Q: What are the two proteins, and how does the starting design sit?

A: The target is a helix-turn-helix domain-containing protein from Moraxella, possibly just one domain of it, and the design is a 71-residue minibinder. All structures and binding outcomes here are computational predictions, not measured in any experiment.

Target: MSLNNTPPTTSDKLVTFTDLANDPAGITPRLTLARLTNKHPITITRWVRKGLLPKPLTINKTQYFRNSDILAFINSQSE

Starting binder: SIDETEDELDRIYRRYANLIASTSNADEGINEMANAFERQMDLVEAGEKSGDEVIADFESELASITARALA

In silico complex, binder last:
């Protein structure tokens, strides 16, 4: 694992699945979740519409997902 | 159908999101586009708009969001 990863132009801090597991009461922005899962942001929206993720919180035009909901979703998708 | 409408909105979303992806304020624009996607899908699922209406309205909203992000 590289300790000197340079984040994209939008955020200096990259969230990992370990970070979510260590803070299950926290929230994660949509774009961060998209990067974490290596998916297009619209894929996240389609997951919500299919009931795989609960609806996000919308704060000042930004959507956030509860870390506990993300972890439950990831676990449901694992073998 | 609802599924065909969703697929078309998905295509539109990807097109406009890609236009702003390199801008410094892409995050806000992409979130606004996702919000618009949810609103338009809710309307067609409720029967309040037709598939053609939500497609047209969605593209109009995304064009506006894109214009602001590129300004």
């Amino acid at each position: 694992m590289s300790l000197n990863n340079t984040p994209p132009t939008t955020s200096d801090k990259l969230v990992t699945f370990t970070d979510l597991a260590n803070d299950p009461a926290g929230i994660t922005p949509r774009l961060t979740l998209a990067r974490l899962t290596n998916k297009h942001p619209i894929t996240i929206t389609r997951w919500v519409r299919k009931g795989l993720l609960p609806k996000p919180l919308t704060i000042n035009k930004t959507q956030y997902f509860r870390n506990s909901d993300i972890l439950a979703f990831i676990n449901s998708q694992s073998e | 159908s609802i599924d065909e409408t969703e697929d078309e909105l998905d295509r539109i979303y990807r097109r406009y999101a890609n236009l702003i992806a390199s801008t410094s304020n892409a995050d806000e624009g992409i979130n606004e586009m996702a919000n618009a996607f949810e609103r338009q899908m809710d309307l067609v699922e409720a029967g309040e708009k037709s598939g053609d209406e939500v497609i047209a309205d969605f593209e109009s909203e995304l064009a506006s969001i894109t214009a602001r992000a590129l300004a």

The binder's first helix sets E6, D7 and D10 against target R46, with Y13 and R14 on target H40 and I42. On its second helix, I30, A34 and F37 cover a stretch that includes target L31, R30, P41, I42 and T45, while binder D42 and E45 form salt bridges with target R49. Each variant is built on and compared with the best design so far, called the reference.

Q: What does M41K do?

A: It ranks far worse. Binder M41 rests against target R49, and with lysine the calculation finds no reliable placement for the binder. A positive charge beside that arginine probably repels it.

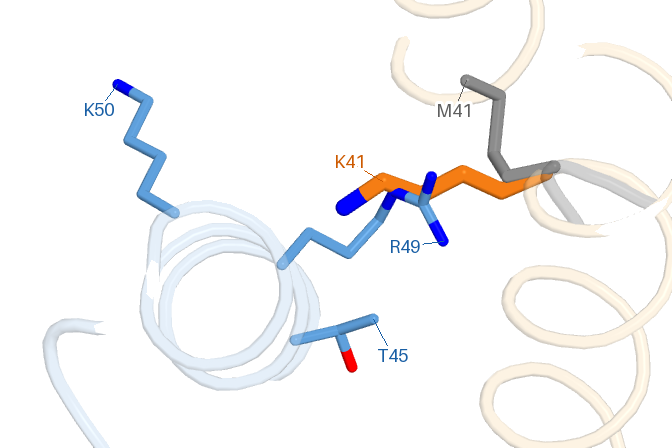
M41K laid onto the earlier design's pose near target T45, R49 and K50, with the old side chain gray, the new one orange and target residues blue. In every panel, a dashed line is a polar contact in that particular model; the text goes by what most predictions agree on, which may be fewer bonds.

Q: And Y13M?

A: Computed binding goes down. The binder's tyrosine lies on target H40 and I42, whereas the methionine variant has an uncertain pose. A flat ring may cover those residues better than a flexible chain.

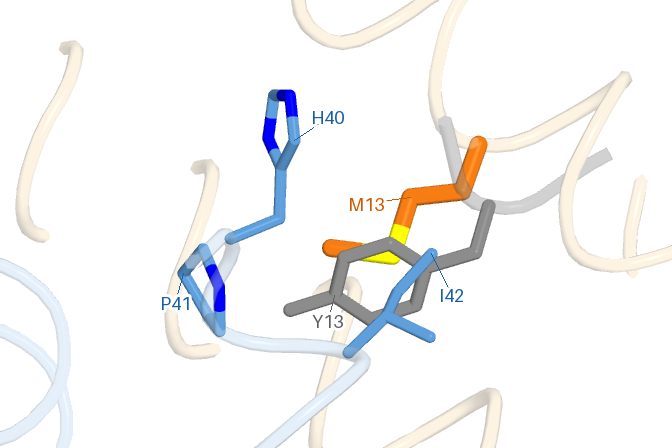
Y13M beside target H40, P41 and I42.

Q: How about E32D+A34R+N35Q+E45R?

A: The calculation strongly disfavors it. In the reference, binder E32 grazes target K61, A34 meets target R30, N35 hydrogen-bonds to target Q63, and E45 pairs with target R49. The variant has no dependable pose. Adding arginines opposite arginines is a plausible cause, though the mutations cannot be judged separately.

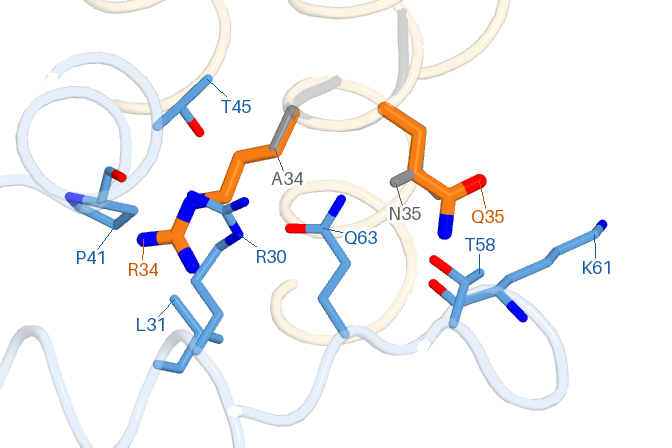
A34R and N35Q laid onto the earlier design's pose, near target residues including R30, P41 and Q63.

Q: What happens with V44A?

A: It ranks better and becomes the reference. Neither side chain keeps steady contact with the target, so local contacts don't explain the gain. Elsewhere, binder R14 gains a hydrogen bond to target H40 but leaves I42, binder N31 and N35 form hydrogen bonds to target R30, N35 releases target Q63, and binder F37 leaves target R49. The helices may be settling slightly differently.

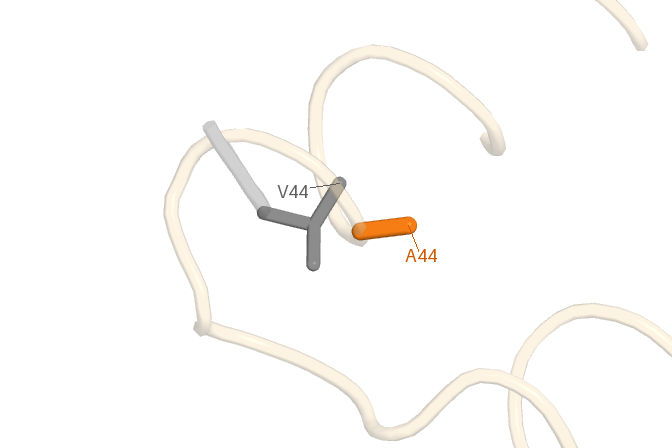
V44A, with no target residue close enough to draw.

Q: And A34L on that background?

A: It is predicted to bind much more tightly, and is carried forward. The binder's alanine only skims target R30, P41 and I42, while leucine packs against them all. It seems to fill a gap lined by nonpolar side chains and the arginine's hydrocarbon stem. Binder I30 also gains contact with target L31, although binder Y13 slips off target H40.

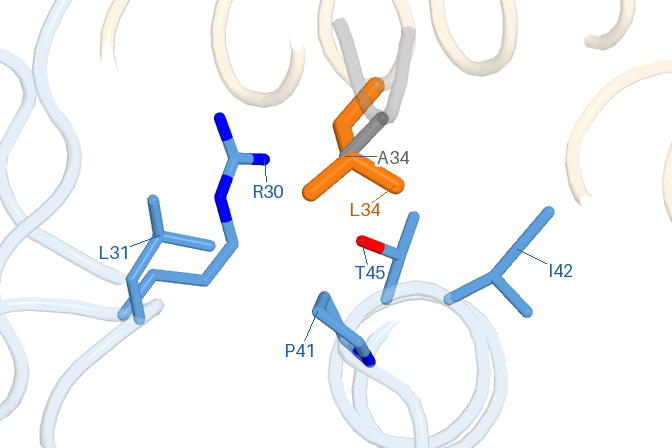
A34L among target R30, L31, P41, I42 and T45.

Q: What comes of F37L+E38D+M41E+D42S?

A: Computed binding falls sharply, and the pose becomes unclear. In the reference, binder F37 covers target I42, T45 and R46, and binder E38 reaches target R30, T45 and Q63. Binder M41 and D42 both meet target R49. A lost ring, a shortened acid and a missing salt bridge could each contribute.

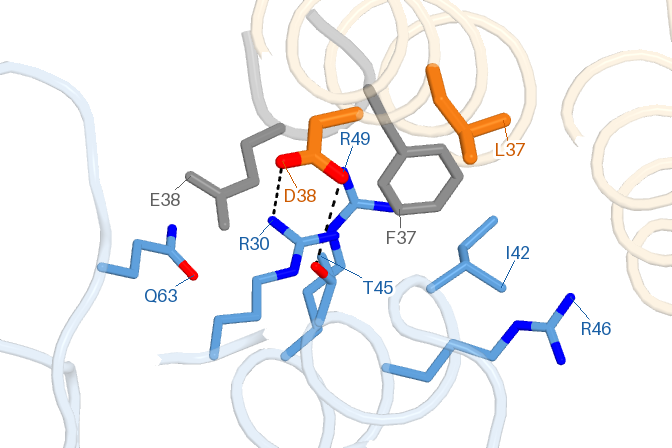
E38D and F37L near target R30, I42, T45, R46, R49 and Q63.

Q: What about L34I+N35Q+F37L+M41L?

A: This ranks far worse, with no trustworthy docking. The swaps are chemically mild, but they reshape the binder's packing at 34, 37 and 41 together, and alter N35, which hydrogen-bonds to target R30 and the backbone of K61. Shape may matter as much as chemical class here, though no single mutation can be blamed.

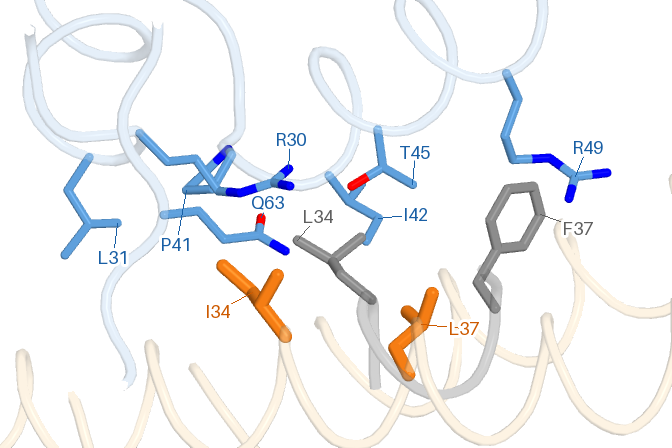
L34I and F37L near target residues including R30, P41, I42 and T45.

Q: How does L34F fare?

A: It is heavily disfavored. The binder's leucine fits against target R30, P41 and I42, but phenylalanine leaves the complex unresolved. The ring is probably too bulky or too rigid for that space.

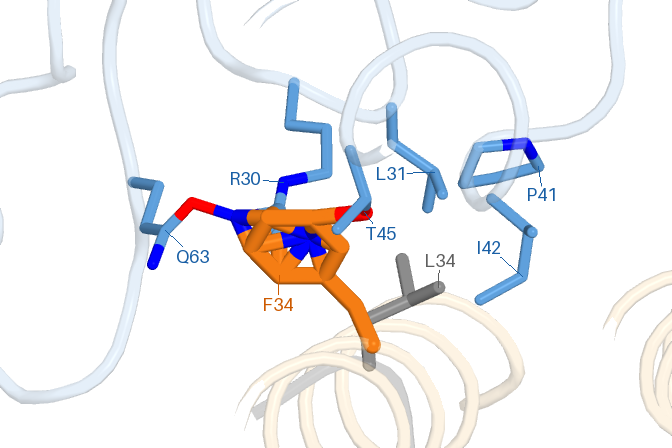
L34F near target residues including R30, P41 and I42.

Q: And Y13F+I20V+N35D+M41S?

A: Computed binding goes up, making this the reference. Binder F13 touches both H40 and I42 of the target, where tyrosine had kept only I42. Binder D35 trades asparagine's hydrogen bonds for a salt bridge with target R30. Binder S41 still rests on target R49, and position 20 stays out of steady contact.

Binder E6 and F37 also gain packing on target R49, while E6 leaves target R46 and binder R14 loses its hydrogen bond to target H40. The new charge pair suits this basic surface, but credit belongs to the set as a whole.

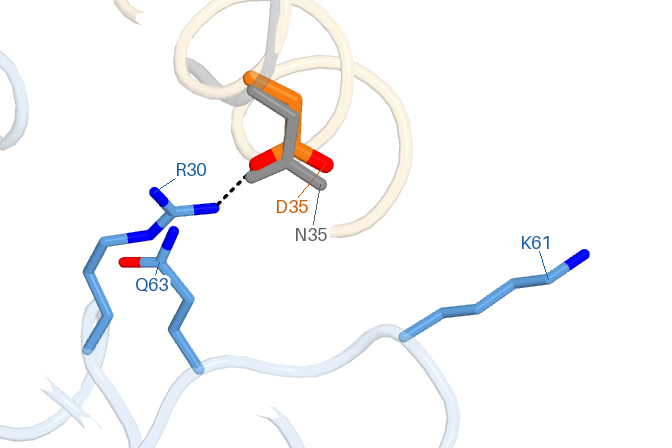
N35D near target R30, K61 and Q63.

Q: What does D10E change?

A: The ranking is about the same, so the reference keeps aspartate. Either acid on the binder touches target I42 and forms a salt bridge with R46. Glutamate loses the packing against that arginine, while binder E6 regains a salt bridge to it. Charge appears to matter more than length here.

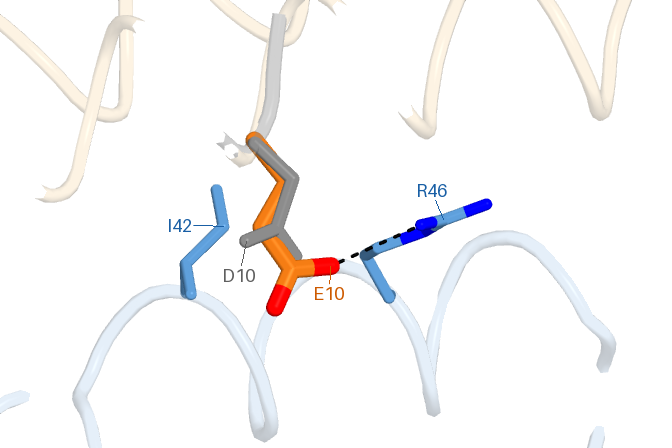
D10E beside target I42 and R46.

Q: And E6L?

A: Predicted binding is much weaker. Binder E6 lies along target R49 and pairs with its charge, whereas leucine merely brushes target R46. Binder D10 also loses packing on target R46, and binder F37 on target R49. The acid probably helps hold this end of the interface together.

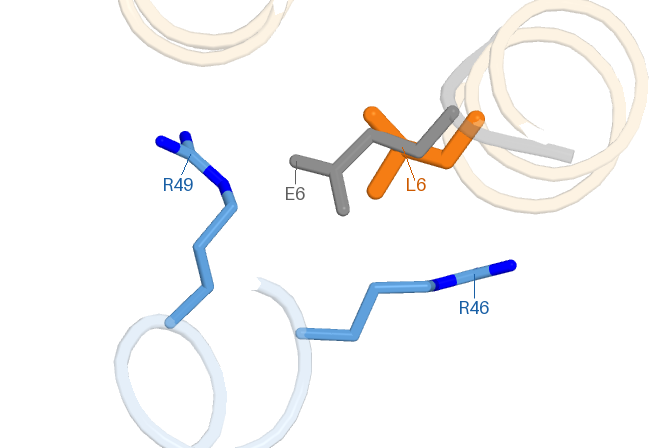
E6L beside target R46 and R49.

Q: How does R14E+L34S+F37L+D42E do?

A: It ranks far below the reference and has no settled pose. Binder R14, L34 and F37 all bear on target I42 in the reference, and binder D42 pairs with target R49. Stripping so much cover from the isoleucine may be the trouble, but the effects are entangled.

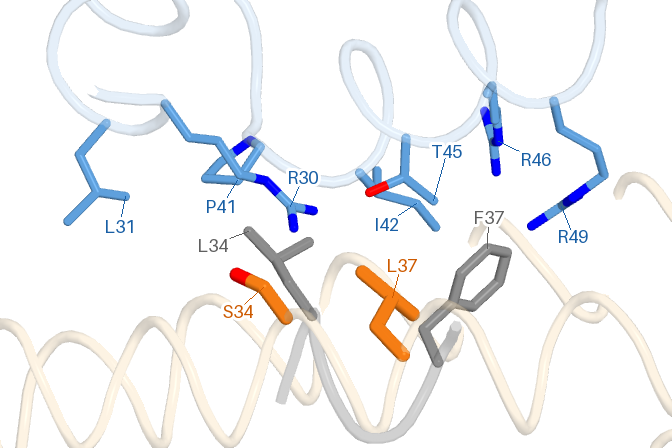
F37L and L34S near target residues including R30, P41, I42 and R46.

Q: What of E6Q+D10N+A17L+D35P?

A: Computed binding drops steeply, and the binder cannot be placed with confidence. The mutations remove binder acids paired with target R49, R46 and R30, and enlarge binder A17, which just reaches target H40. Proline also tends to break a helix. Any of these might be responsible.

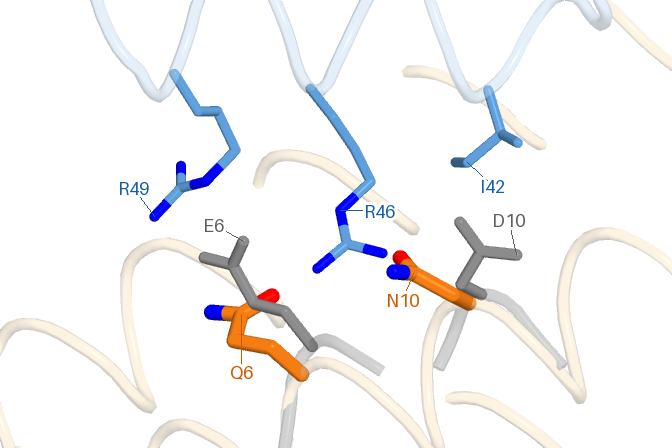
D10N and E6Q laid onto the earlier design's pose, near target I42, R46 and R49.

Q: And D10N+F13L+N31R+D42E?

A: The calculation rates it far worse and gives no firm arrangement. The binder loses its D10 charge at target R46 and its F13 ring on target H40 and I42, while its acid facing target R49 lengthens. Binder N31, which hydrogen-bonds to target R30 and touches L31, becomes an arginine that might repel R30. Their separate costs are unknown.

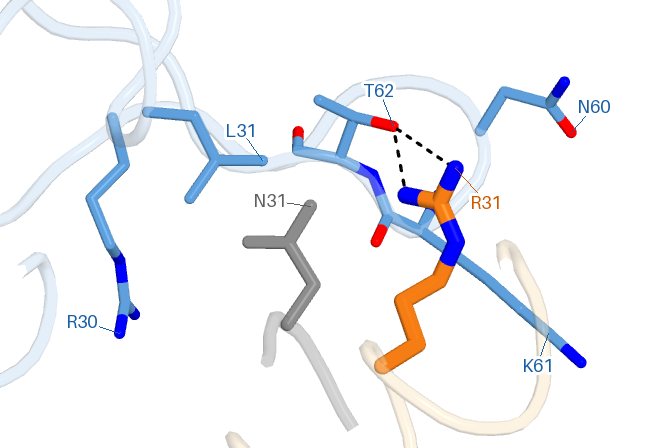
N31R near target R30, L31, N60, K61 and T62.

Q: What is the result of D3N?

A: Computed binding is essentially unchanged, and the reference stays. Both binder side chains only graze target R46, so this peripheral charge seems to add little.

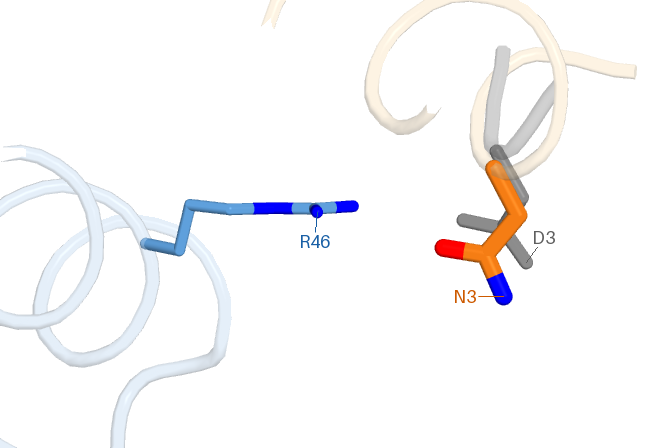
D3N beside target R46.

Q: What about I30P+N31F+E38Y+D42Y?

A: It is strongly disfavored, with no credible pose. Proline replaces binder I30, which sits on target L31 and P41, and may distort the helix. Rings replace binder N31 and E38, both polar partners of target R30, and D42, a partner of target R49. Lost pairing and crowding are both possible.

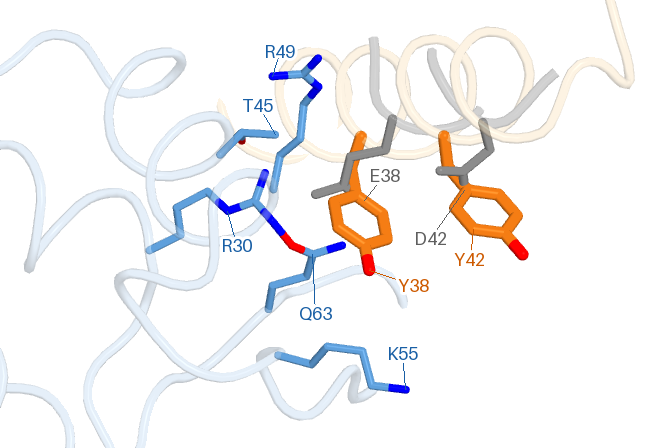
E38Y and D42Y near target R30, T45, R49, K55 and Q63.

Q: What happens with L34A?

A: It is predicted to bind far more weakly. Alanine touches target T45 instead of R30, P41 and I42. Binder D27 and D35 lose their salt bridges to target R35 and R30 respectively, and binder N31 leaves target L31. New links from binder E28 and N31 to target K61 do not compensate. The leucine apparently steadies its neighbors' contacts too.

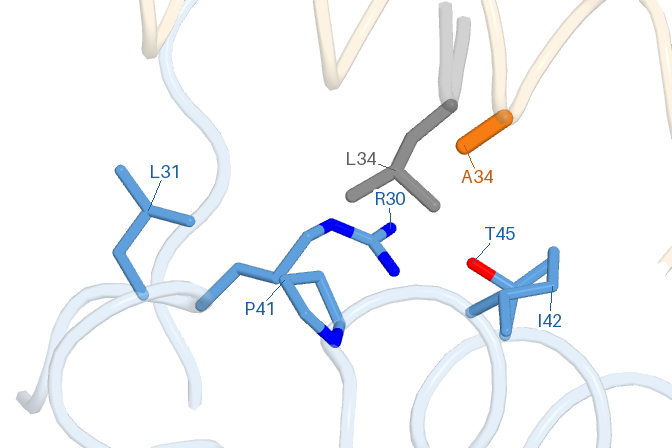
L34A among target R30, L31, P41, I42 and T45.

Q: And E45W?

A: It ranks much worse. Binder E45 forms a salt bridge with target R49, and with tryptophan the binding mode is uncertain. A ring can stack on arginine, but here it seems a poor substitute for the negative charge.

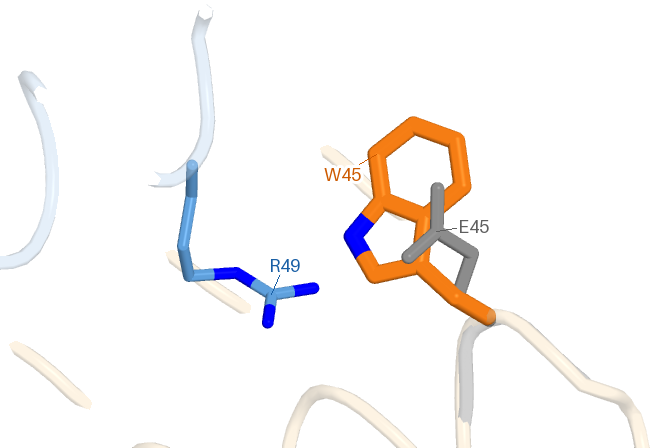
E45W laid onto the earlier design's pose beside target R49.

Q: How does L34Q come out?

A: Computed binding goes down a long way, and no convincing pose emerges. Glutamine is close to leucine in size, but would bring a polar amide to where leucine meets target R30, P41 and I42. Burying it there is probably costly.

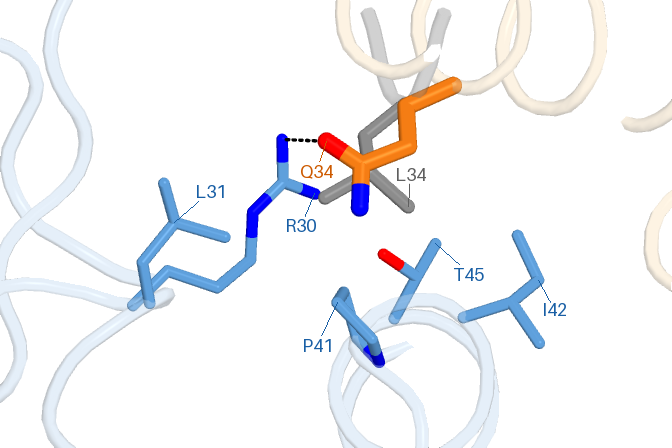
L34Q among target R30, L31, P41, I42 and T45.

Q: Which design ranks best overall?

A: The one carrying Y13F+I20V+A34L+N35D+M41S+V44A. It ranks far better than the start, and its interface is predicted with confidence.

Final binder: SIDETEDELDRIFRRYANLVASTSNADEGINEMLDAFERQSDLAEAGEKSGDEVIADFESELASITARALA

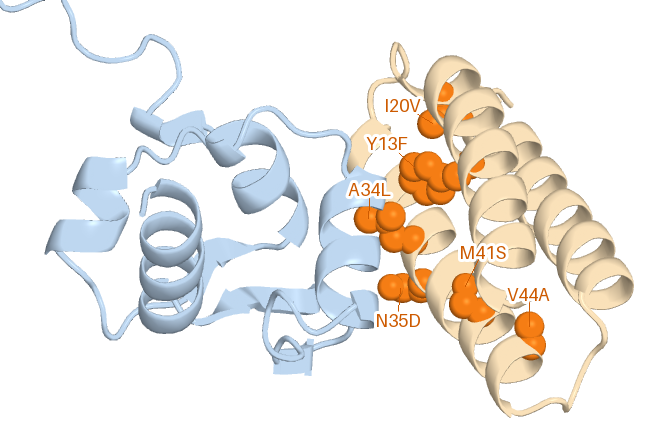
The whole final complex, with the target pale blue, the binder pale orange and side chains that differ from the start as orange spheres.

Q: So what does this target want from a binder?

A: The predictions favor a fitted nonpolar center surrounded by acids. The clearest preference is leucine at binder position 34, against target R30, P41 and I42: alanine appears too small, phenylalanine too large and glutamine too polar. An aromatic ring is favored at binder 13, over target H40 and I42. Binder F37, I30 and R14 complete the packing, and N31 hydrogen-bonds to target R30, though these four are changed only in combinations.

Around that center, the favored design answers the target's arginines with binder acids: E6, D42 and E45 for R49, D7 and D10 for R46, D35 and E38 for R30, and D27 for R35. The single-mutation evidence is strongest for E6 and E45. Binder position 10 accepts either acid, position 3 tolerates losing its charge, and alanine is favored over valine at 44, away from the target.

The calculations argue against lysine at binder 41 and against trading the acids at 6 or 45 for hydrophobic residues. Less directly, they discourage arginines facing the target's own, prolines in the second helix, and reshaping several central side chains at once.